Designing a minibinder against the methyltransferase RsmD

The target is 16S rRNA (guanine(966)-N(2))-methyltransferase RsmD from Gemmatimonadota.

Target sequence: MRIIAGAWRGRTISAPPNEVVRPTADRAREAWMSMLHHELPDARVVDLFAGSGSLGLEALSRGAESCDFVELSSSALKSLRDNAAKLGAGARATIHRADALEFVQGKGPDTWDLAFADPPYNLGLGAQLATLWLEQPFSRILSVEHHAEEEMPPASDRRSWGTTGVSIYRQPSSSRSGER

Starting binder: GLEELYALDNKFLTAHRRYSVLFYQYKALKDKSPEAKKMYFKAMKLKDKYMALKAEVDAMIEAAQ

The predicted pose of the binder on its target:
Amino acid sequence: MRIIAGAWRGRTISAPPNEVVRPTADRAREAWMSMLHHELPDARVVDLFAGSGSLGLEALSRGAESCDFVELSSSALKSLRDNAAKLGAGARATIHRADALEFVQGKGPDTWDLAFADPPYNLGLGAQLATLWLEQPFSRILSVEHHAEEEMPPASDRRSWGTTGVSIYRQPSSSRSGER
Amino acid sequence: GLEELYALDNKFLTAHRRYSVLFYQYKALKDKSPEAKKMYFKAMKLKDKYMALKAEVDAMIEAAQ
């Protein structure tokens, strides 16, 4: 894996052999980051299924102010720590051994500017996370990768490339409720 | 070895993630019906399972240092 753009462009990062790697190509990751290009500079980011850190480290490379990395796997955490150290992420990267659904509990809508989630497809984690966000937002924007055909809560924007889908959730305007 | 650690870590992840989905579905229910109570007990069994697996994973990591 490599960082595609920004301060660490071309730098290589590694992942453990047992990490559950869905077929997310560099092309899909680039398309995902391009959808959020204007949101990344100076953003406070959370990467909720961080793995070896590819999404969160890419966000930092592209100018994010900080990234919280949330990962539950011991082997992925080891790779994530090594990758963050290799790139010199420093105080901009904070690494949490935690479950993503638990980690977002009690967080308010301005805790992060941008939340990324790239969960495994077959457990309904992406849909559950989006449901939690819609009930009680923990970020200004939530972006979730899922299988292109997966049923997701209604999103602000949804795109797909082959079998990969991305759904983006933005906080609704308070002025849009009209006469309620 | 490393293969055994990775396999055990994956079992831990699967159990924890199944627990999390089920538990937060349970918490979202307004009424705690008998069916909701069954969801809760199933989630607690998954919690017991992943806690045991976590302890095994952590012990293997510690032994390898």
């Amino acid at each position: 894996m490599r960082i595609i753009a920004g301060a660490w462009r071309g730098r290589t990062i590694s992942a453990p052999p047992n990490e559950v790697v869905r077929p997310t190509a560099d092309r899909a990751r680039e398309a995902w980051m391009s959808m959020l290009h204007h949101e990344l500079p100076d953003a406070r980011v959370v990467d909720l299924f961080a793995g070896s850190g590819s999404l969160g480290l890419e966000a930092l490379s592209r100018g994010a102010e900080s990234c919280d990395f949330v990962e539950l796997s011991s082997s992925a955490l080891k790779s994530l720590r090594d990758n963050a150290a290799k790139l010199g992420a420093g105080a901009r990267a904070t690494i949490h051994r935690a479950d993503a659904l638990e980690f977002v509990q009690g967080k308010g809508p301005d805790t992060w500017d941008l939340a990324f989630a790239d969960p495994p497809y077959n457990l309904g984690l992406g849909a559950q996370l989006a449901t939690l966000w819609l009930e009680q937002p923990f970020s200004r924007i939530l972006s979730v990768e899922h299988h292109a055909e997966e049923e997701m809560p209604p999103a602000s924007d949804r795109r797909s490339w082959g079998t990969t889908g991305v759904s983006i959730y933005r906080q609704p305007s308070s002025s849009r409720s009209g006469e309620r | 070895g490393l293969e055994e650690l990775y396999a055990l870590d994956n079992k831990f992840l699967t159990a924890h993630r199944r627990y999390s989905v089920l538990f937060y579905q349970y918490k979202a229910l307004k009424d705690k019906s008998p069916e909701a109570k069954k969801m809760y007990f199933k989630a607690m069994k998954l919690k017991d399972k992943y806690m045991a697996l976590k302890a095994e994973v952590d012990a293997m990591i510690e032994a390898a240092q």

None of these binders has been made or assayed, so all structures and binding effects are predictions.

We begin with F12→Y, in the binder's first helix, where the phenylalanine rests against target L72. The variant looks like a far better binder in the prediction and becomes the current lead. Tyrosine keeps the L72 contact, and its hydroxyl has no evident partner. Elsewhere, binder H16 gains a hydrogen bond to target E102, while binder R18 and V21 reach target L123 and Q128. The benefit may come from a subtle reseating of the helix.

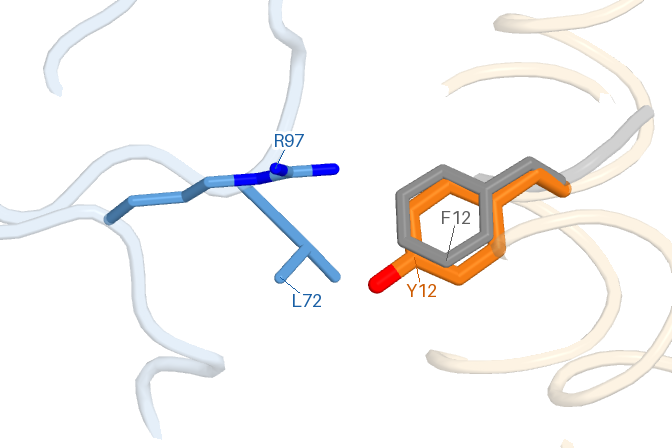
F12→Y beside target L72 and R97, with the old side chain gray, the new one orange and target residues blue. These views use one predicted model apiece and draw its polar contacts as dashes; a bond that most other predictions lack is treated as absent in the text.

K54→W replaces a lysine in the second helix that lies near the like charge of target R97. As I read the prediction, it is a non-event for binding, and the lead stays. Tryptophan removes the charge and leans on target L72, but binder H16 loses touch with that leucine and binder D9 loses its hydrogen bond to target S73. Gains and losses may cancel.

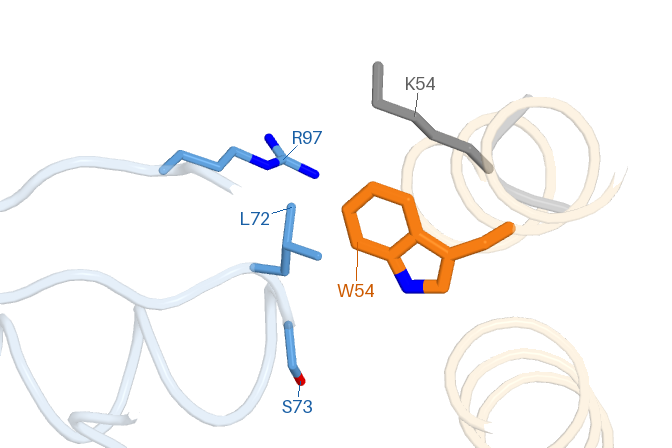
K54→W with target L72, S73 and R97.

D9→N alters a first-helix aspartate that hydrogen-bonds to target S73 and the backbone of S74. Predicted binding is greatly weakened relative to the lead. The variant cannot be placed reliably on the target, so there are no new contacts to read. Asparagine is nearly the same size but neutral, which suggests that this serine-rich stretch favors a charged hydrogen-bond acceptor.

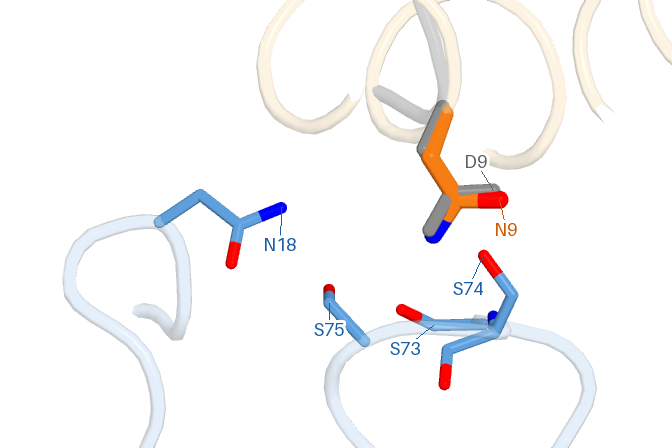
D9→N overlaid on the lead's pose, near target N18, S73, S74 and S75.

R17→Y replaces a first-helix arginine that forms a salt bridge with target E71 and lies against P120 and L125. This variant looks like a better binder in the model and becomes the lead, carrying Y12 with it. The salt bridge is gone, but the ring settles among target F49, L72, P120, L123 and L125. These residues are nonpolar, so covering them with an aromatic ring is probably worth more than the ion pair.

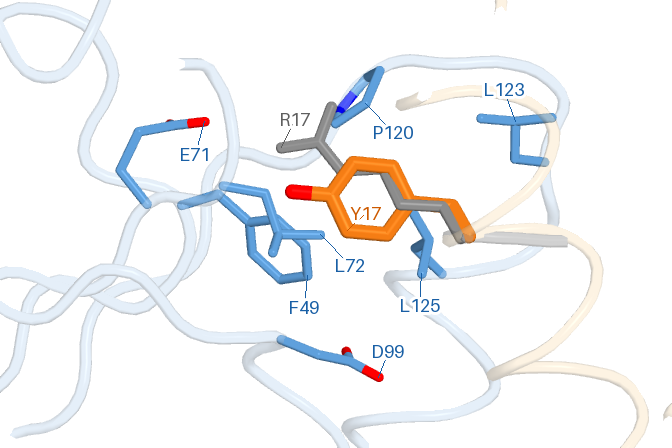
R17→Y among target F49, E71, L72, D99, P120, L123 and L125.

Next door, H16→Y enlarges a binder residue that touches target L72 and D99. I read this as a large predicted loss for binding, and histidine stays. Tyrosine keeps both contacts and even adds a hydrogen bond to D99, while binder Y24 shifts from target E102 toward Q128. The contacts do not explain so large a drop.

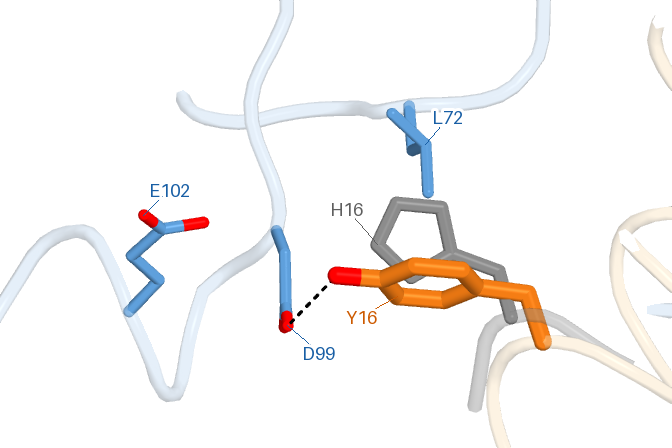
H16→Y with target L72, D99 and E102.

One helical turn along, S20→N replaces a serine that hydrogen-bonds to target D99. The predicted result is weaker binding than the lead's. Asparagine preserves the bond and touches target L101, but binder V21 leaves target Q128, and binder Y24 trades target E102 and Q105 for Q128 and L132. The longer side chain may nudge this end of the helix out of its preferred seat.

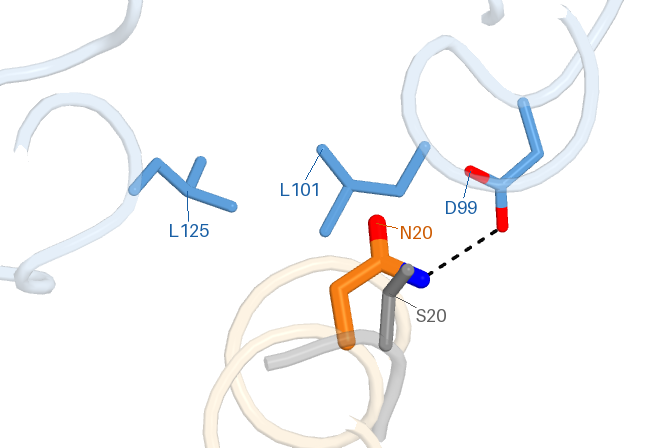
S20→N with target D99, L101 and L125.

The next design is N10→I + D58→S. Binder N10 only grazes target N18, E19 and V20, while D58, in the second helix, forms a salt bridge with target R97. The variant is predicted to bind neither better nor worse, so neither replacement is kept. Isoleucine sits more closely against target residues 18 to 20, and serine makes no lasting contact. Either both changes matter little or they offset each other.

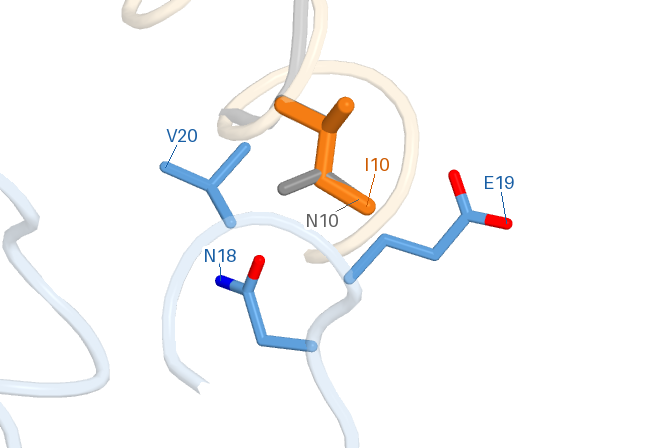
N10→I beside target N18, E19 and V20.

D58→E + I61→V lengthens that same partner of target R97 and trims a second-helix isoleucine that brushes target S74. To my eye, the predicted effect on binding is negligible, and the lead stands. Glutamate maintains the salt bridge, and valine has no persistent contact. This edge of the interface seems tolerant of conservative changes.

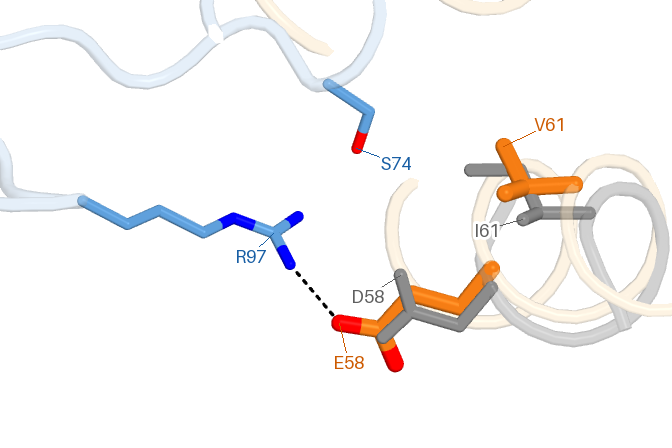
D58→E + I61→V with target S74 and R97.

V21→N + Q25→N returns to the first helix, where the valine nestles against target L125 and Q128 and the glutamine just reaches Q128. The model calls binding much weaker than the lead's. Both asparagines hydrogen-bond to Q128, and N21 also bonds to the backbone of target L123, but its contact with L125 is lost. Polar groups give up bonds to water when buried, so the new bonds may not repay the lost nonpolar contact. The pair does not tell us which replacement is responsible.

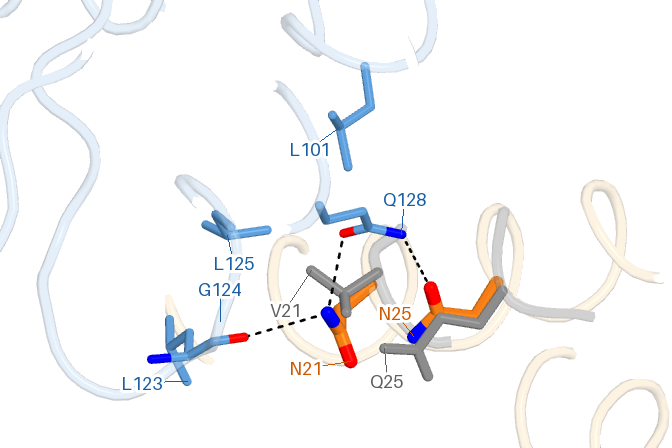
V21→N + Q25→N with target L101, L123, G124, L125 and Q128.

D9→A + N10→D removes the aspartate bonded to target S73 and puts one at the next position, which skims target N18, E19 and V20. This looks like a far worse binder in the prediction and is set aside. No dependable binding arrangement emerges. Together with D9→N, this suggests that the carboxylate is needed at position 9 itself, although placing an acid near target E19 could also contribute.

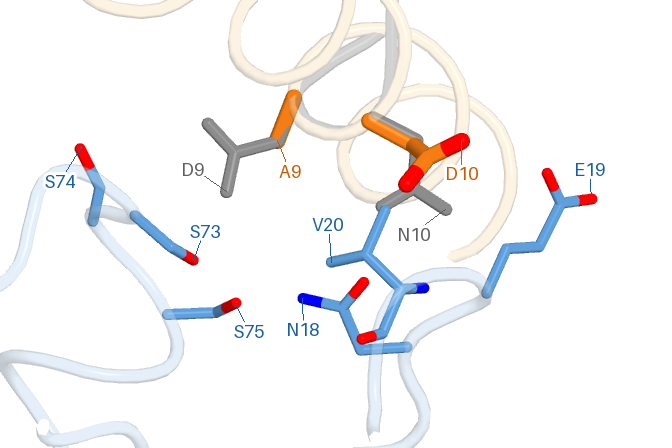
D9→A + N10→D overlaid on the lead's pose, near target N18, E19, V20, S73, S74 and S75.

K30→A + L53→K changes a residue in each helix, neither in regular contact with the target. I take the prediction as a gain for binding, and both replacements join Y12 and Y17 in the lead. The new side chains also stay clear of the target. Elsewhere, binder N10 takes over from D9 in hydrogen-bonding to target S73, D9 bonds to the backbone of target S74, and binder Y6 moves from target P17 to S74. The effect is presumably indirect, perhaps through how the helices sit together, and cannot be assigned to either replacement alone.

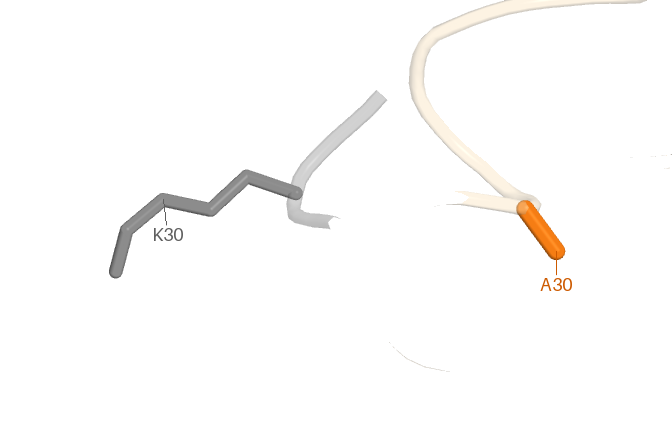
K30→A with the earlier binder overlaid on the new pose and no target residue near enough to draw.

M51→L replaces a second-helix methionine that leans on target L72. Predicted binding is essentially unchanged, and methionine stays. The shorter leucine hardly reaches L72, so this contact probably contributes little.

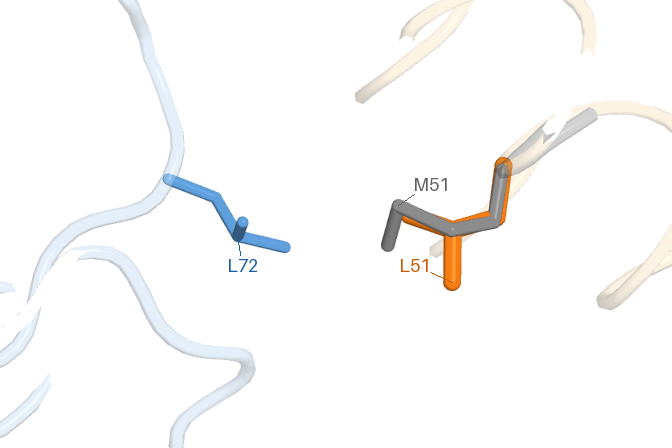
M51→L beside target L72.

L13→S shrinks a first-helix leucine lying against target L72 and S73. The variant looks about as good a binder as the lead in the model, and it is not adopted. Serine keeps only the L72 contact, while binder H16 moves against target L72 and D99, possibly compensating. Binder K47 also loses its salt bridge with target E102, with no evident net cost.

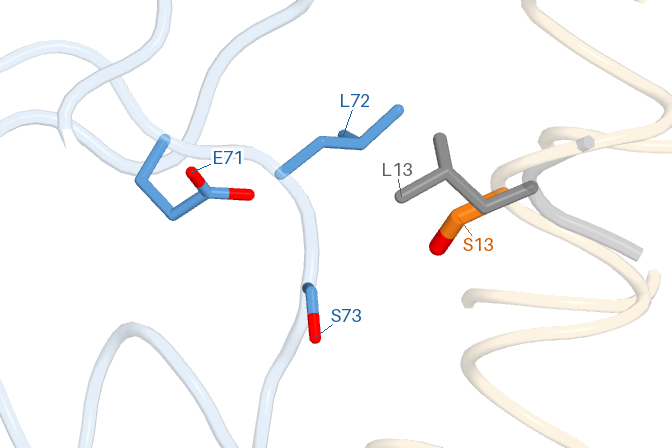
L13→S with target E71, L72 and S73.

D58→L removes a binder carboxylate that now both pairs with target R97 and hydrogen-bonds to target S74. I see no real change in predicted binding, and the lead is retained. Leucine lies along R97, and binder D9 gains a hydrogen bond to S74. This agrees with the earlier serine variant in suggesting that the salt bridge is dispensable.

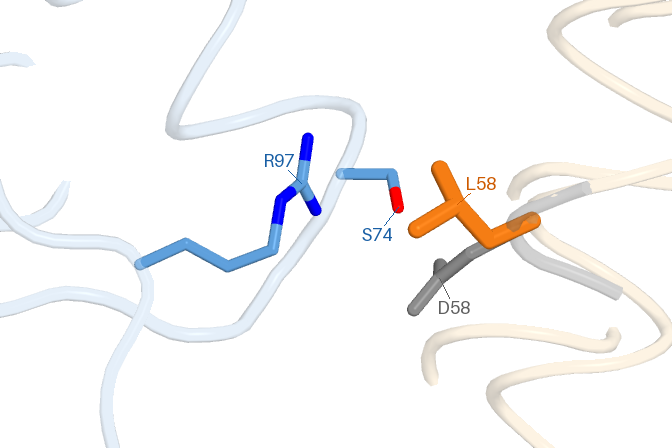
D58→L with target S74 and R97.

Y17→I replaces the binder ring that contacts target F49, P120, L123 and L125. The call is weaker predicted binding, so tyrosine stays. Isoleucine holds on to the leucines but does not reach F49 or P120. Hydrophobicity alone appears insufficient here, and the length and flat face of the ring probably matter too.

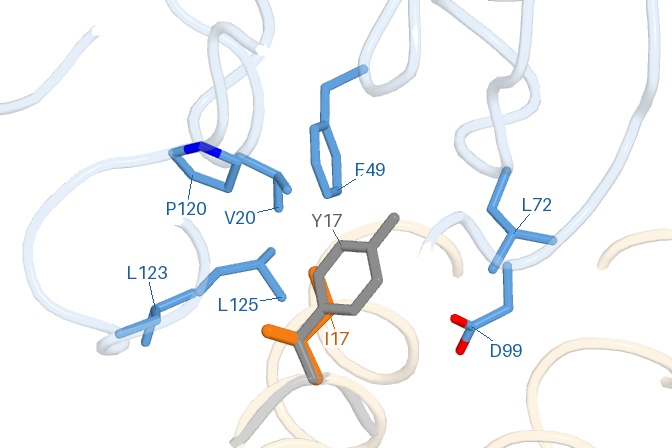
Y17→I among target V20, F49, L72, D99, P120, L123 and L125.

The best design overall is therefore F12→Y + R17→Y + K30→A + L53→K. It has a confidently modelled interface and is predicted to bind far better than the starting binder.

Final binder: GLEELYALDNKYLTAHYRYSVLFYQYKALADKSPEAKKMYFKAMKLKDKYMAKKAEVDAMIEAAQ

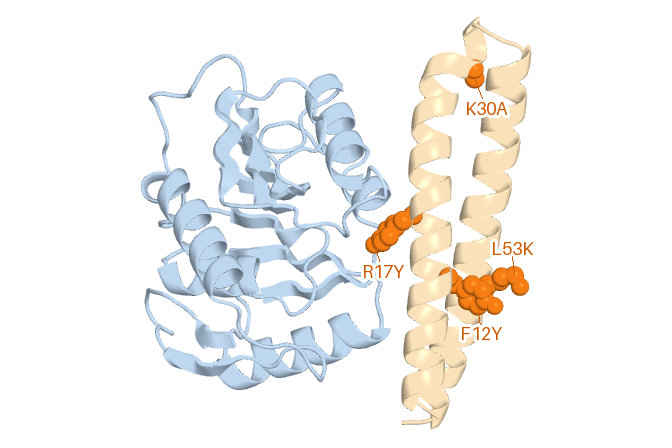
The final complex, with the target pale blue, the binder pale orange and side chains that differ from the start shown as orange spheres.

The predictions favor an interface carried mainly by the binder's first helix. They favor aspartate at position 9 facing target S73 and S74, tyrosine over phenylalanine at 12, and an aromatic ring at 17 against target F49, P120, L123 and L125. Near target D99, they prefer histidine at 16 and a small serine at 20. Valine at 21 seems to suit target L125, though it is only changed together with position 25. Alanine at 30 with lysine at 53 helps as a pair from outside the interface, while positions 13, 51, 54 and 58 tolerate the replacements tried.

The changes to avoid, by these predictions, are neutralizing position 9, enlarging 16 or 20, swapping the ring at 17 for a shorter branched side chain, and placing asparagines at 21 and 25 together. On this target, extra hydrogen bonds are a poor guide to predicted binding when they come with added bulk or lost nonpolar contact.